# Mutations in an antibody Fv directed at a ribosome hibernation promoting factor

The target was the ribosome hibernation promoting factor from unclassified Candidatus Aminicenantes.

Target sequence (residues named without a prefix): MEVKFTSRGADLPAKAKDYCQRRIKTLEKKLKSLMEINVVYNSEKYRHRVELKVRWKGGLVTVEAENEDLLTSFGEAFDQLEKRLRKEKEKQREKKRRASKGKERPVSETQEFPPAPKRVIPSHDFSLKPMDLEEAIFQMESKRRDVFLFFNQTNGRWNVVYRRRDGHFGLINPE

Starting Fv (heavy chain H: and light chain L:, each numbered sequentially): VH: EVQLVESGGGLVQPGKSLKLSCEASGFDFEDYSMHWVRQAPGRGLESVAYIGQDPSDTKYADAVKGRFTVSRDNAKNLLFLQMNILKSEDTAMYYCARAGLGLDYWGQGTMVTVSS VL: DIQMTQSPSSLPASLGDRVTINCQASQDIGKFLNWYQQKPGKAPKLLIYYASKLADGVPSRFSGSGSGRDSSFTISSLESEDIGSYYCQQDFTYPVTFGPGTKLEIK

Backbone model:
Amino acid sequence: MEVKFTSRGADLPAKAKDYCQRRIKTLEKKLKSLMEINVVYNSEKYRHRVELKVRWKGGLVTVEAENEDLLTSFGEAFDQLEKRLRKEKEKQREKKRRASKGKERPVSETQEFPPAPKRVIPSHDFSLKPMDLEEAIFQMESKRRDVFLFFNQTNGRWNVVYRRRDGHFGLINPE
Amino acid sequence: EVQLVESGGGLVQPGKSLKLSCEASGFDFEDYSMHWVRQAPGRGLESVAYIGQDPSDTKYADAVKGRFTVSRDNAKNLLFLQMNILKSEDTAMYYCARAGLGLDYWGQGTMVTVSS
Amino acid sequence: DIQMTQSPSSLPASLGDRVTINCQASQDIGKFLNWYQQKPGKAPKLLIYYASKLADGVPSRFSGSGSGRDSSFTISSLESEDIGSYYCQQDFTYPVTFGPGTKLEIK
Repeated sequence: MEVKFTSRGADLPAKAKDYCQRRIKTLEKKLKSLMEINVVYNSEKYRHRVELKVRWKGGLVTVEAENEDLLTSFGEAFDQLEKRLRKEKEKQREKKRRASKGKERPVSETQEFPPAPKRVIPSHDFSLKPMDLEEAIFQMESKRRDVFLFFNQTNGRWNVVYRRRDGHFGLINPE
Repeated sequence: EVQLVESGGGLVQPGKSLKLSCEASGFDFEDYSMHWVRQAPGRGLESVAYIGQDPSDTKYADAVKGRFTVSRDNAKNLLFLQMNILKSEDTAMYYCARAGLGLDYWGQGTMVTVSS
Repeated sequence: DIQMTQSPSSLPASLGDRVTINCQASQDIGKFLNWYQQKPGKAPKLLIYYASKLADGVPSRFSGSGSGRDSSFTISSLESEDIGSYYCQQDFTYPVTFGPGTKLEIK
């Protein structure tokens, strides 16, 4: 089985790589049909995005997680991968016409690296598409957000619209 | 139940060589990266070498680069440290440690004394 | 290699005291910092990993915090069995590196 690591924006921390290799080894022991795993790590300021591309007998599986906490993003990605692979294994068991026994869900591994309360969480929830203020307010409300960054086509600048405590909207508009 | 037992320490003259061993039991040795850490008498902890689950993945402290070689035999649950061109500043207790959430299991250490 | 420093180097304290040990890295290491206790004549023992998580079997009076370059370790109420040396250690890059240690003594 082949394992590849790719990182962009920052080097993959040594502990994170060690963690990945241990999680991959555990998967290999559970599922002998693994052929290739590609671990892609992207770092952009406060966002850590992990993508796992896995080739196995059942085809190609891709999972992705993003978190402000680096090890939490890796843990979530591997938890999603294990859930996807367990689902495929359950489909094979159901084909053999076995009687259903209560379903078990995989245990999350996020307990090893829980996020701390009151942390800065980077967001990718914005659009590069120009829009006016009215559309930005609509987007913010439709997504049930309290703040929204947008490129204001009326003034050609990035603006932030946000929900005030008094219920009105606020606008941050640099000169 | 996890055990790490170092051996191979002793008194050796400067410029000579010594090979340390660490025998692991109670866990799947091949699944863990391993570290050698040393402690000079009355001093703090100093990392010496790292070896990954893949035996070709190694890292060394600057003070030992080119002189020490870490290796492992996963079939026999053995970790090794080949120490060449020993110096008096290499005198220390040498520990092997397993890398889990941190260095979560350590051996008892083996003493290396480099003296003329 | 990432250099680690600790303060204080020696810390006399009384039973029941709140004790704080500080650790600083030469570069940003995120939360990739661990804390170890070493009692005389013994191998080190992992207390805290990933800046703030308790290792299994470690009493809740021990805690850690911090991110980036600065971290701290706290014993909320010192007990007699806490005597020994304490080390911070980064695992952001390999080889790992340790702080110089803090010797904790009961007055």

All structures and binding effects described here were predicted by computation, and none was measured in an experiment.

## H:D31P

Computed binding went up with H:D31P, in CDR-H1, and this variant became the incumbent, the design against which new mutations were judged. The aspartate had rested against target Lys25 and formed a salt bridge with Lys29. Proline gave up that bridge but lay against both Arg22 and Lys25, while elsewhere L:Tyr50 lost its hydrogen bond to Asp69. The ring may have suited the aliphatic stems of these basic residues while also stiffening the loop.

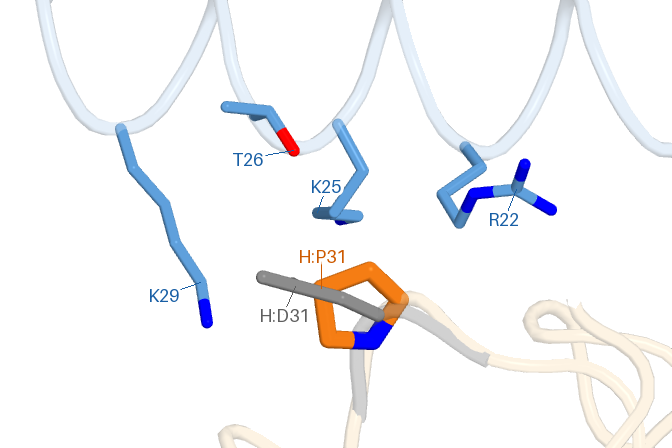
H:D31P near Arg22, Lys25 and Lys29, with the earlier binder laid onto the new pose, the old side chain gray, the new one orange and target residues blue. Each close-up shows one of several predicted models, with close polar atoms joined by dashes; a bond that most other predictions lack is treated as absent in the text.

## L:G30L

The CDR-L1 mutation L:G30L was predicted to be tolerated, ranking about level with the incumbent, and was not adopted. Glycine had made no lasting contact, and leucine only grazed Pro13 and Leu70. A backbone hydrogen bond from H:Ala99 to Arg22 disappeared, possibly offsetting any small hydrophobic gain.

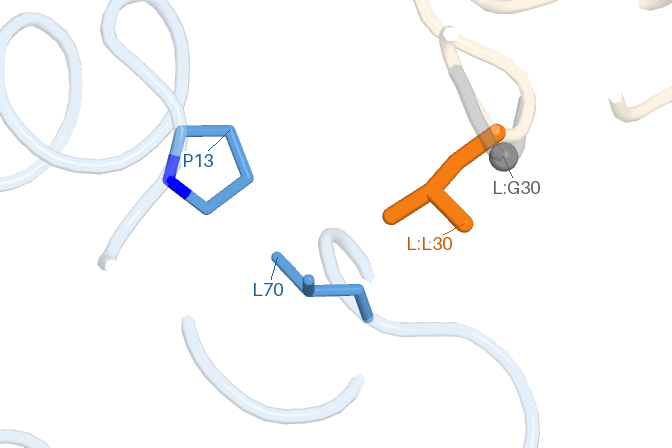
L:G30L beside target Pro13 and Leu70.

## H:Y50D

H:Y50D, in CDR-H2, ranked lower than the incumbent. The tyrosine had brushed Asp18, whereas aspartate held no consistent contact. The pose shifted, pairing H:Asp57 with Lys17 and restoring the hydrogen bond from L:Tyr50 to Asp69, but separating H:Glu30 from Lys29. Removing a bulky ring and introducing an acid near Asp18 could both have been unfavorable.

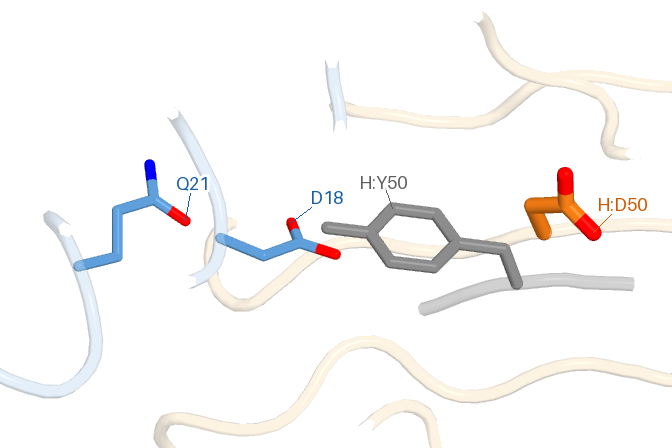
H:Y50D with target Asp18 and Gln21.

## L:Y94K

L:Y94K, in CDR-L3, was predicted to be severely damaging. The tyrosine had nestled against Ala14, but the lysine variant could not be placed reliably on the target, so its contacts were unknown. A flexible, charged chain was probably a poor substitute for a broad ring over the alanine's methyl group.

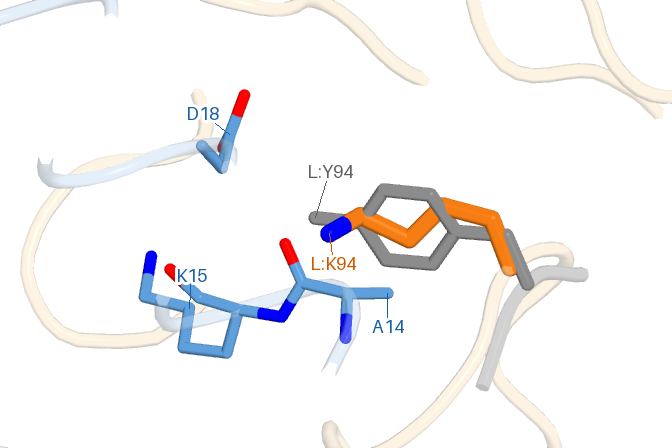
L:Y94K laid onto the earlier design's pose, with target Ala14, Lys15 and Asp18.

## H:Q53G

Computed binding went down with H:Q53G, in CDR-H2. Glutamine had made light contact with Gln21 and Lys25, and glycine kept only a glancing approach to Lys25. H:Glu30 settled against Lys25, while the H:Ala99 backbone lost its bond to Arg22. Even a loosely engaged side chain appeared more useful here than none, though added loop flexibility could also have mattered.

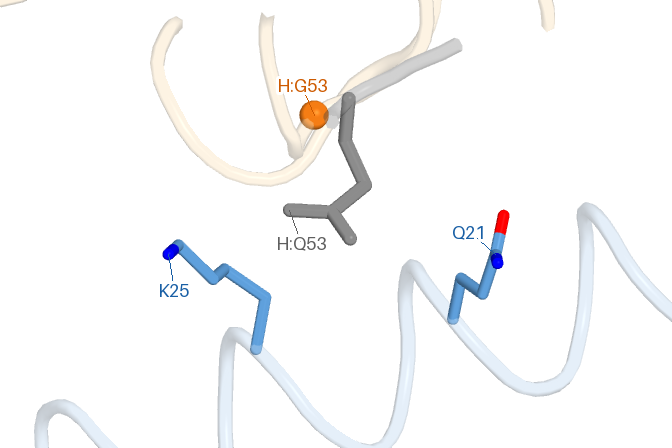
H:Q53G next to target Gln21 and Lys25.

## H:G100R

The CDR-H3 mutation H:G100R was predicted to destabilize the complex greatly. The glycine backbone had hydrogen-bonded to Lys15. With arginine the pose changed, the backbone bonded to Arg22 instead, and H:Ala99 lost its own bond to that residue. Because this loop approached the target through its main chain, it may have had little room for a long cation between Lys15 and Arg22.

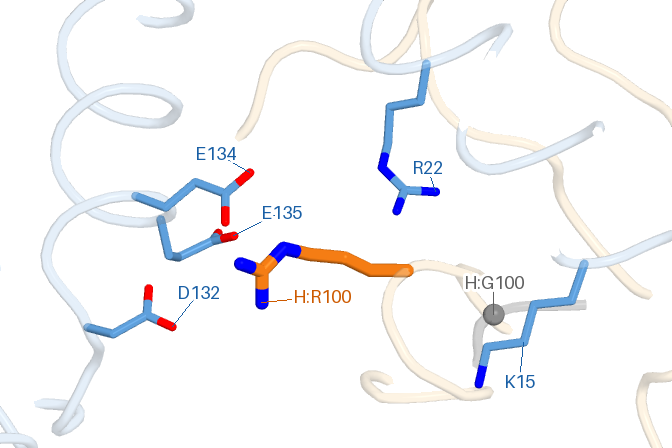
H:G100R with target Lys15, Arg22, Asp132, Glu134 and Glu135.

## L:Y94I

L:Y94I was expected to hurt binding, and the incumbent stayed. Isoleucine lay against Ala14 just as tyrosine had, so the contacts did not explain the decline. Hydrophobicity alone seemed insufficient, and the flat ring or its hydroxyl may have been what was missing.

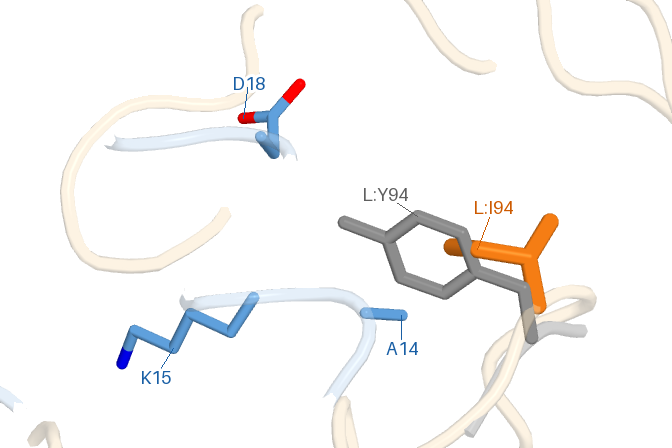
L:Y94I near target Ala14, Lys15 and Asp18.

## H:Q53R

H:Q53R was predicted to be advantageous, making H:D31P+H:Q53R the incumbent. Where glutamine had only skimmed Gln21 and Lys25, arginine lay along both, hydrogen-bonded to Gln21 and formed a salt bridge with Glu28. Its length and charged tip apparently suited this helical face well enough to outweigh the nearby positive charge of Lys25.

The pose also moved. H:Asp28 paired with Lys25, L:Asn34 hydrogen-bonded to Lys15 and L:Tyr50 to Asp69, and H:Glu30 lost its bridge to Lys29. Some of the benefit may therefore have arisen away from the mutation.

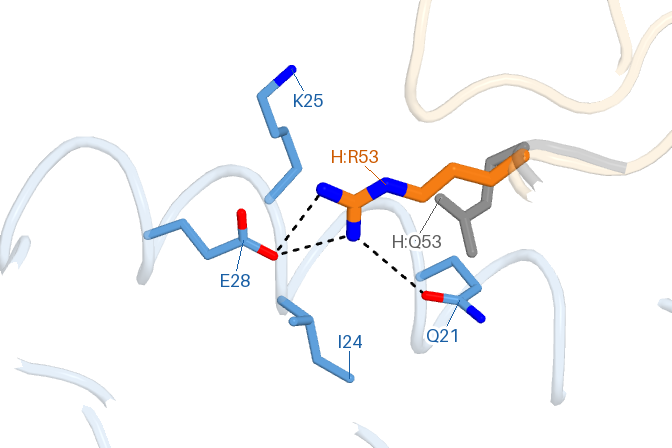
H:Q53R with target Gln21, Ile24, Lys25 and Glu28, the earlier binder laid onto the new pose.

## H:P31Q

The H:P31Q variant ranked far lower than the new incumbent. Proline had fitted against Arg22 and Lys25, and with glutamine no dependable binding arrangement emerged. Since proline had also outranked aspartate, the position seemed to favor a compact, rigid ring over a polar side chain.

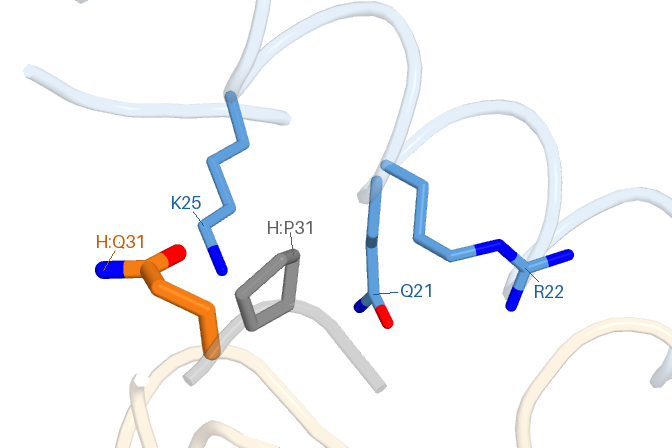
H:P31Q beside target Gln21, Arg22 and Lys25.

## H:E30T

With H:E30T, in CDR-H1, computed binding went down sharply. In the incumbent, the glutamate formed a salt bridge with Lys25. Threonine, shorter and neutral, could not supply that charge pairing. This was a plausible cause, but the variant's placement was too uncertain to show what happened locally.

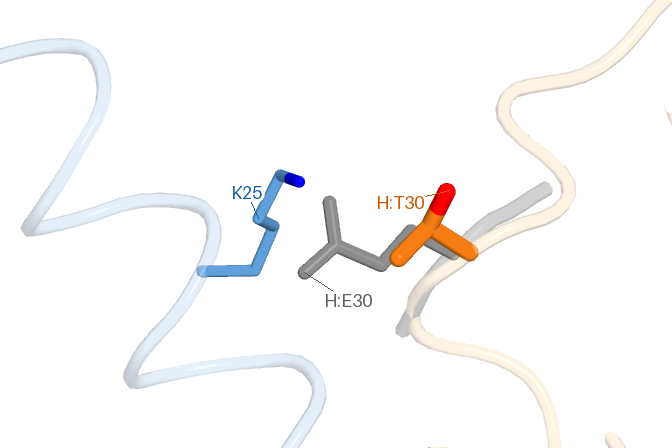
H:E30T and target Lys25.

## H:Y32T

H:Y32T, also in CDR-H1, was expected to hurt binding badly. Tyrosine had leaned on Arg22, while threonine found no stable partner. H:Pro31 also lost its packing with Arg22, H:Asp28 its bridge to Lys25, and L:Asn34 its bond to Lys15. Aromatic rings pair well with arginine, and this one may additionally have held the surrounding loop in place.

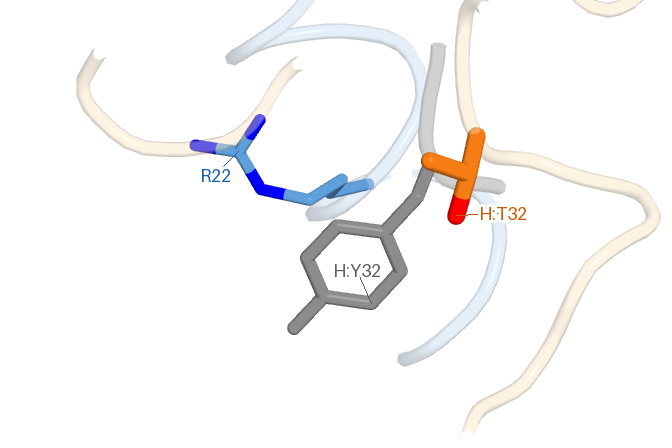
H:Y32T next to target Arg22.

## H:R53Y

H:R53Y was predicted to be strongly damaging. Tyrosine still covered Gln21 and Lys25 but made neither the hydrogen bond to Gln21 nor the salt bridge to Glu28. The binder shifted, losing the links from H:Asp28 to Lys25, from the H:Gly100 backbone to Arg22 and from L:Asn34 to Lys15. Bulk apparently could not stand in for arginine's polar interactions.

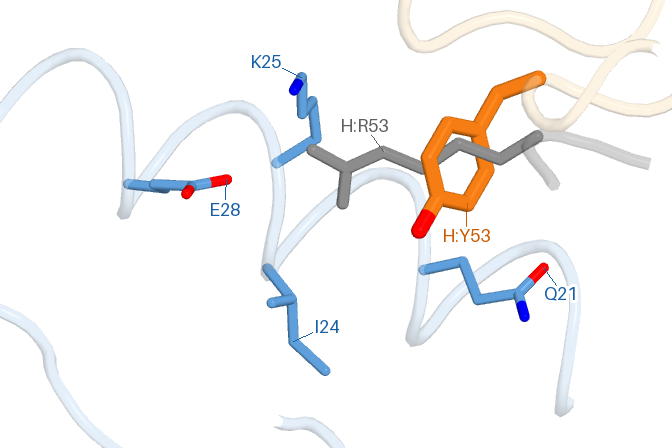
H:R53Y among target Gln21, Ile24, Lys25 and Glu28.

## H:Y32L

The ranking was much lower for H:Y32L than for the incumbent. Leucine preserved contact with Arg22, and the H:Gly100 backbone gained a bond to Lys15. However, Arg22 lost its packing with H:Pro31 and its bond to the H:Ala99 backbone, and H:Arg53 no longer lay against Lys25. Together with the threonine result, this suggested that tyrosine's particular shape helped organize the neighboring contacts.

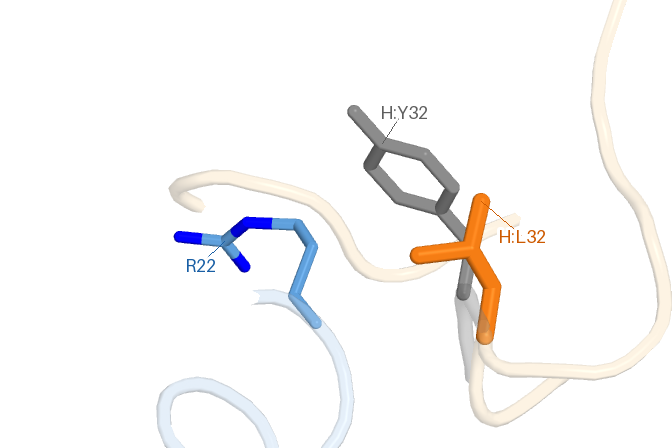
H:Y32L with target Arg22.

## H:D57N

A large destabilization of the complex was predicted for H:D57N, in CDR-H2. The aspartate had formed a salt bridge with Lys17, and the asparagine variant gave no trustworthy pose to compare. As the two side chains are nearly the same size, loss of the negative charge was the likeliest explanation.

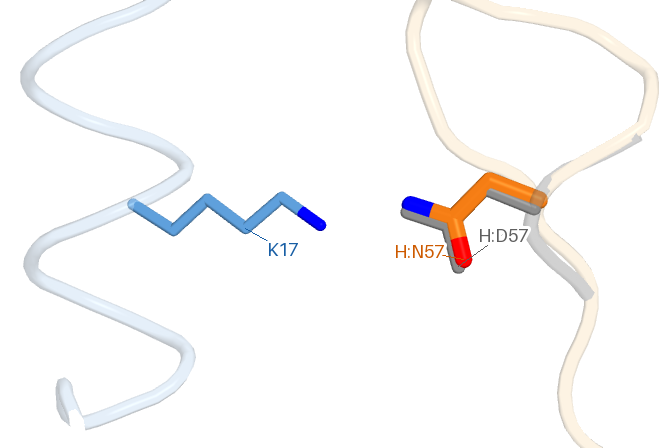
H:D57N laid onto the earlier design's pose, near target Lys17.

## L:G30L

Made in the H:D31P+H:Q53R background, L:G30L was predicted to stabilize the complex and was carried forward. Glycine had offered no persistent contact, whereas leucine lightly touched target His48 and Leu70, and the bond from L:Asn34 to Lys15 was lost. Such faint contacts did not fully account for the gain. The same mutation had been neutral before H:Q53R, so its value may have depended on the pose that came with the arginine.

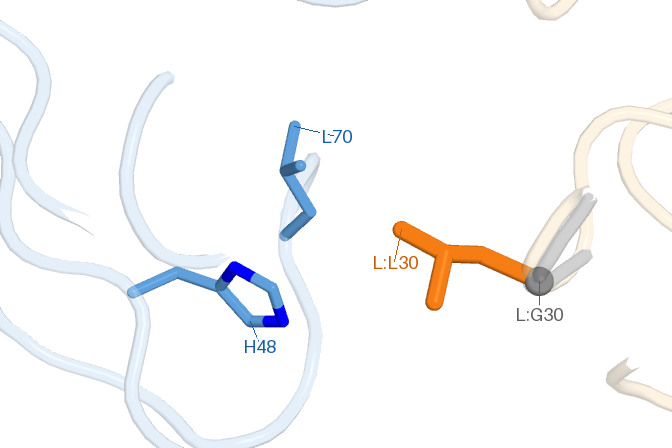
L:G30L with target His48 and Leu70, the earlier binder laid onto the new pose.

## H:R53M

Computed binding went down with H:R53M, and the incumbent was retained. Methionine stayed against Gln21 but lacked arginine's hydrogen bond to it, the packing with Lys25 and the bridge to Glu28. H:Asp28 also parted from Lys25. Relieving the like-charge approach to Lys25 did not seem to repay these losses.

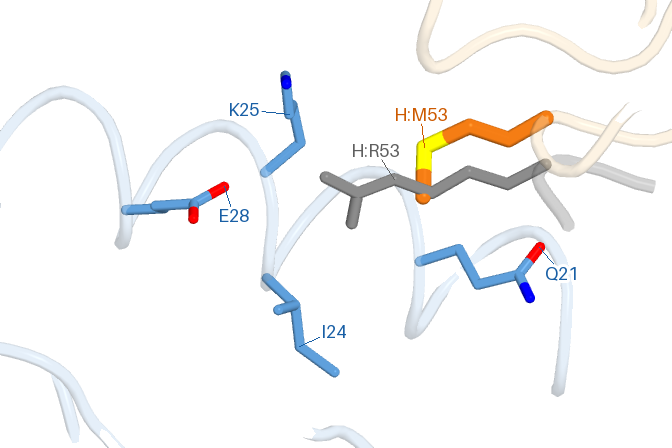
H:R53M near target Gln21, Ile24, Lys25 and Glu28.

## The resulting design

The best design was H:D31P+H:Q53R+L:G30L. It ranked far higher than the starting Fv, and its interface was predicted with confidence.

Final sequence: VH: EVQLVESGGGLVQPGKSLKLSCEASGFDFEPYSMHWVRQAPGRGLESVAYIGRDPSDTKYADAVKGRFTVSRDNAKNLLFLQMNILKSEDTAMYYCARAGLGLDYWGQGTMVTVSS VL: DIQMTQSPSSLPASLGDRVTINCQASQDILKFLNWYQQKPGKAPKLLIYYASKLADGVPSRFSGSGSGRDSSFTISSLESEDIGSYYCQQDFTYPVTFGPGTKLEIK

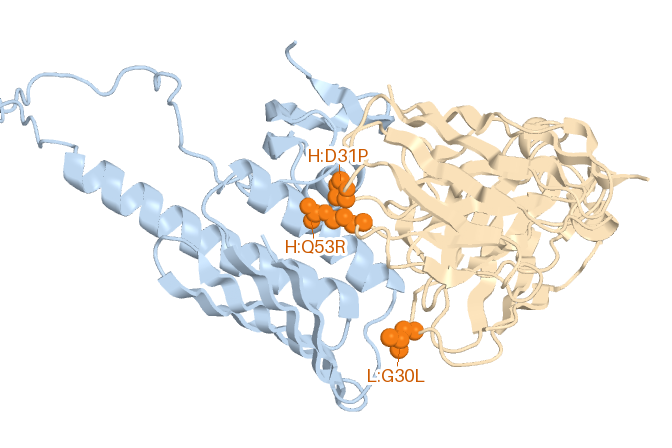
The whole final complex, with the target pale blue, the binder pale orange and the side chains that differ from the start as orange spheres.

## What the predictions favored

Along the target's lysine-rich helical surface, the predictions favored complementary charges: H:Glu30 facing Lys25, H:Asp57 facing Lys17, and the long, basic H:Arg53 bonding to Gln21 and reaching Glu28. H:Asp28 also bridged to Lys25 and Lys29, although it was never varied. Around Arg22, rings were preferred, with proline at H:31 and tyrosine at H:32.

Near Ala14, Lys15 and Asp18, the favored residues were glycine at H:100 and tyrosine at H:50 and L:94. In the final model, L:Tyr94 both covered Ala14 and hydrogen-bonded to Asp18. Leucine at L:30 was expected to help only in the background containing H:Arg53.

Other modelled contacts went untested by mutation. H:Ser33 bonded to Asp18, while L:Asp91 and the H:Leu101 backbone held Lys15. The aromatic L:Phe32, L:Tyr50 and L:Phe92 between them covered Pro13, Leu70 and Leu71, and L:Lys31 paired with Asp69.

The predictions argued against neutralizing the acids at H:30 and H:57, replacing the tested tyrosines with nonaromatic residues, and putting a polar side chain at H:31 or a large cation at H:100. At H:53, every uncharged alternative tried fell short of arginine. Keeping contact with the same target residue was often not enough to preserve computed binding when the side chain's shape or charge changed.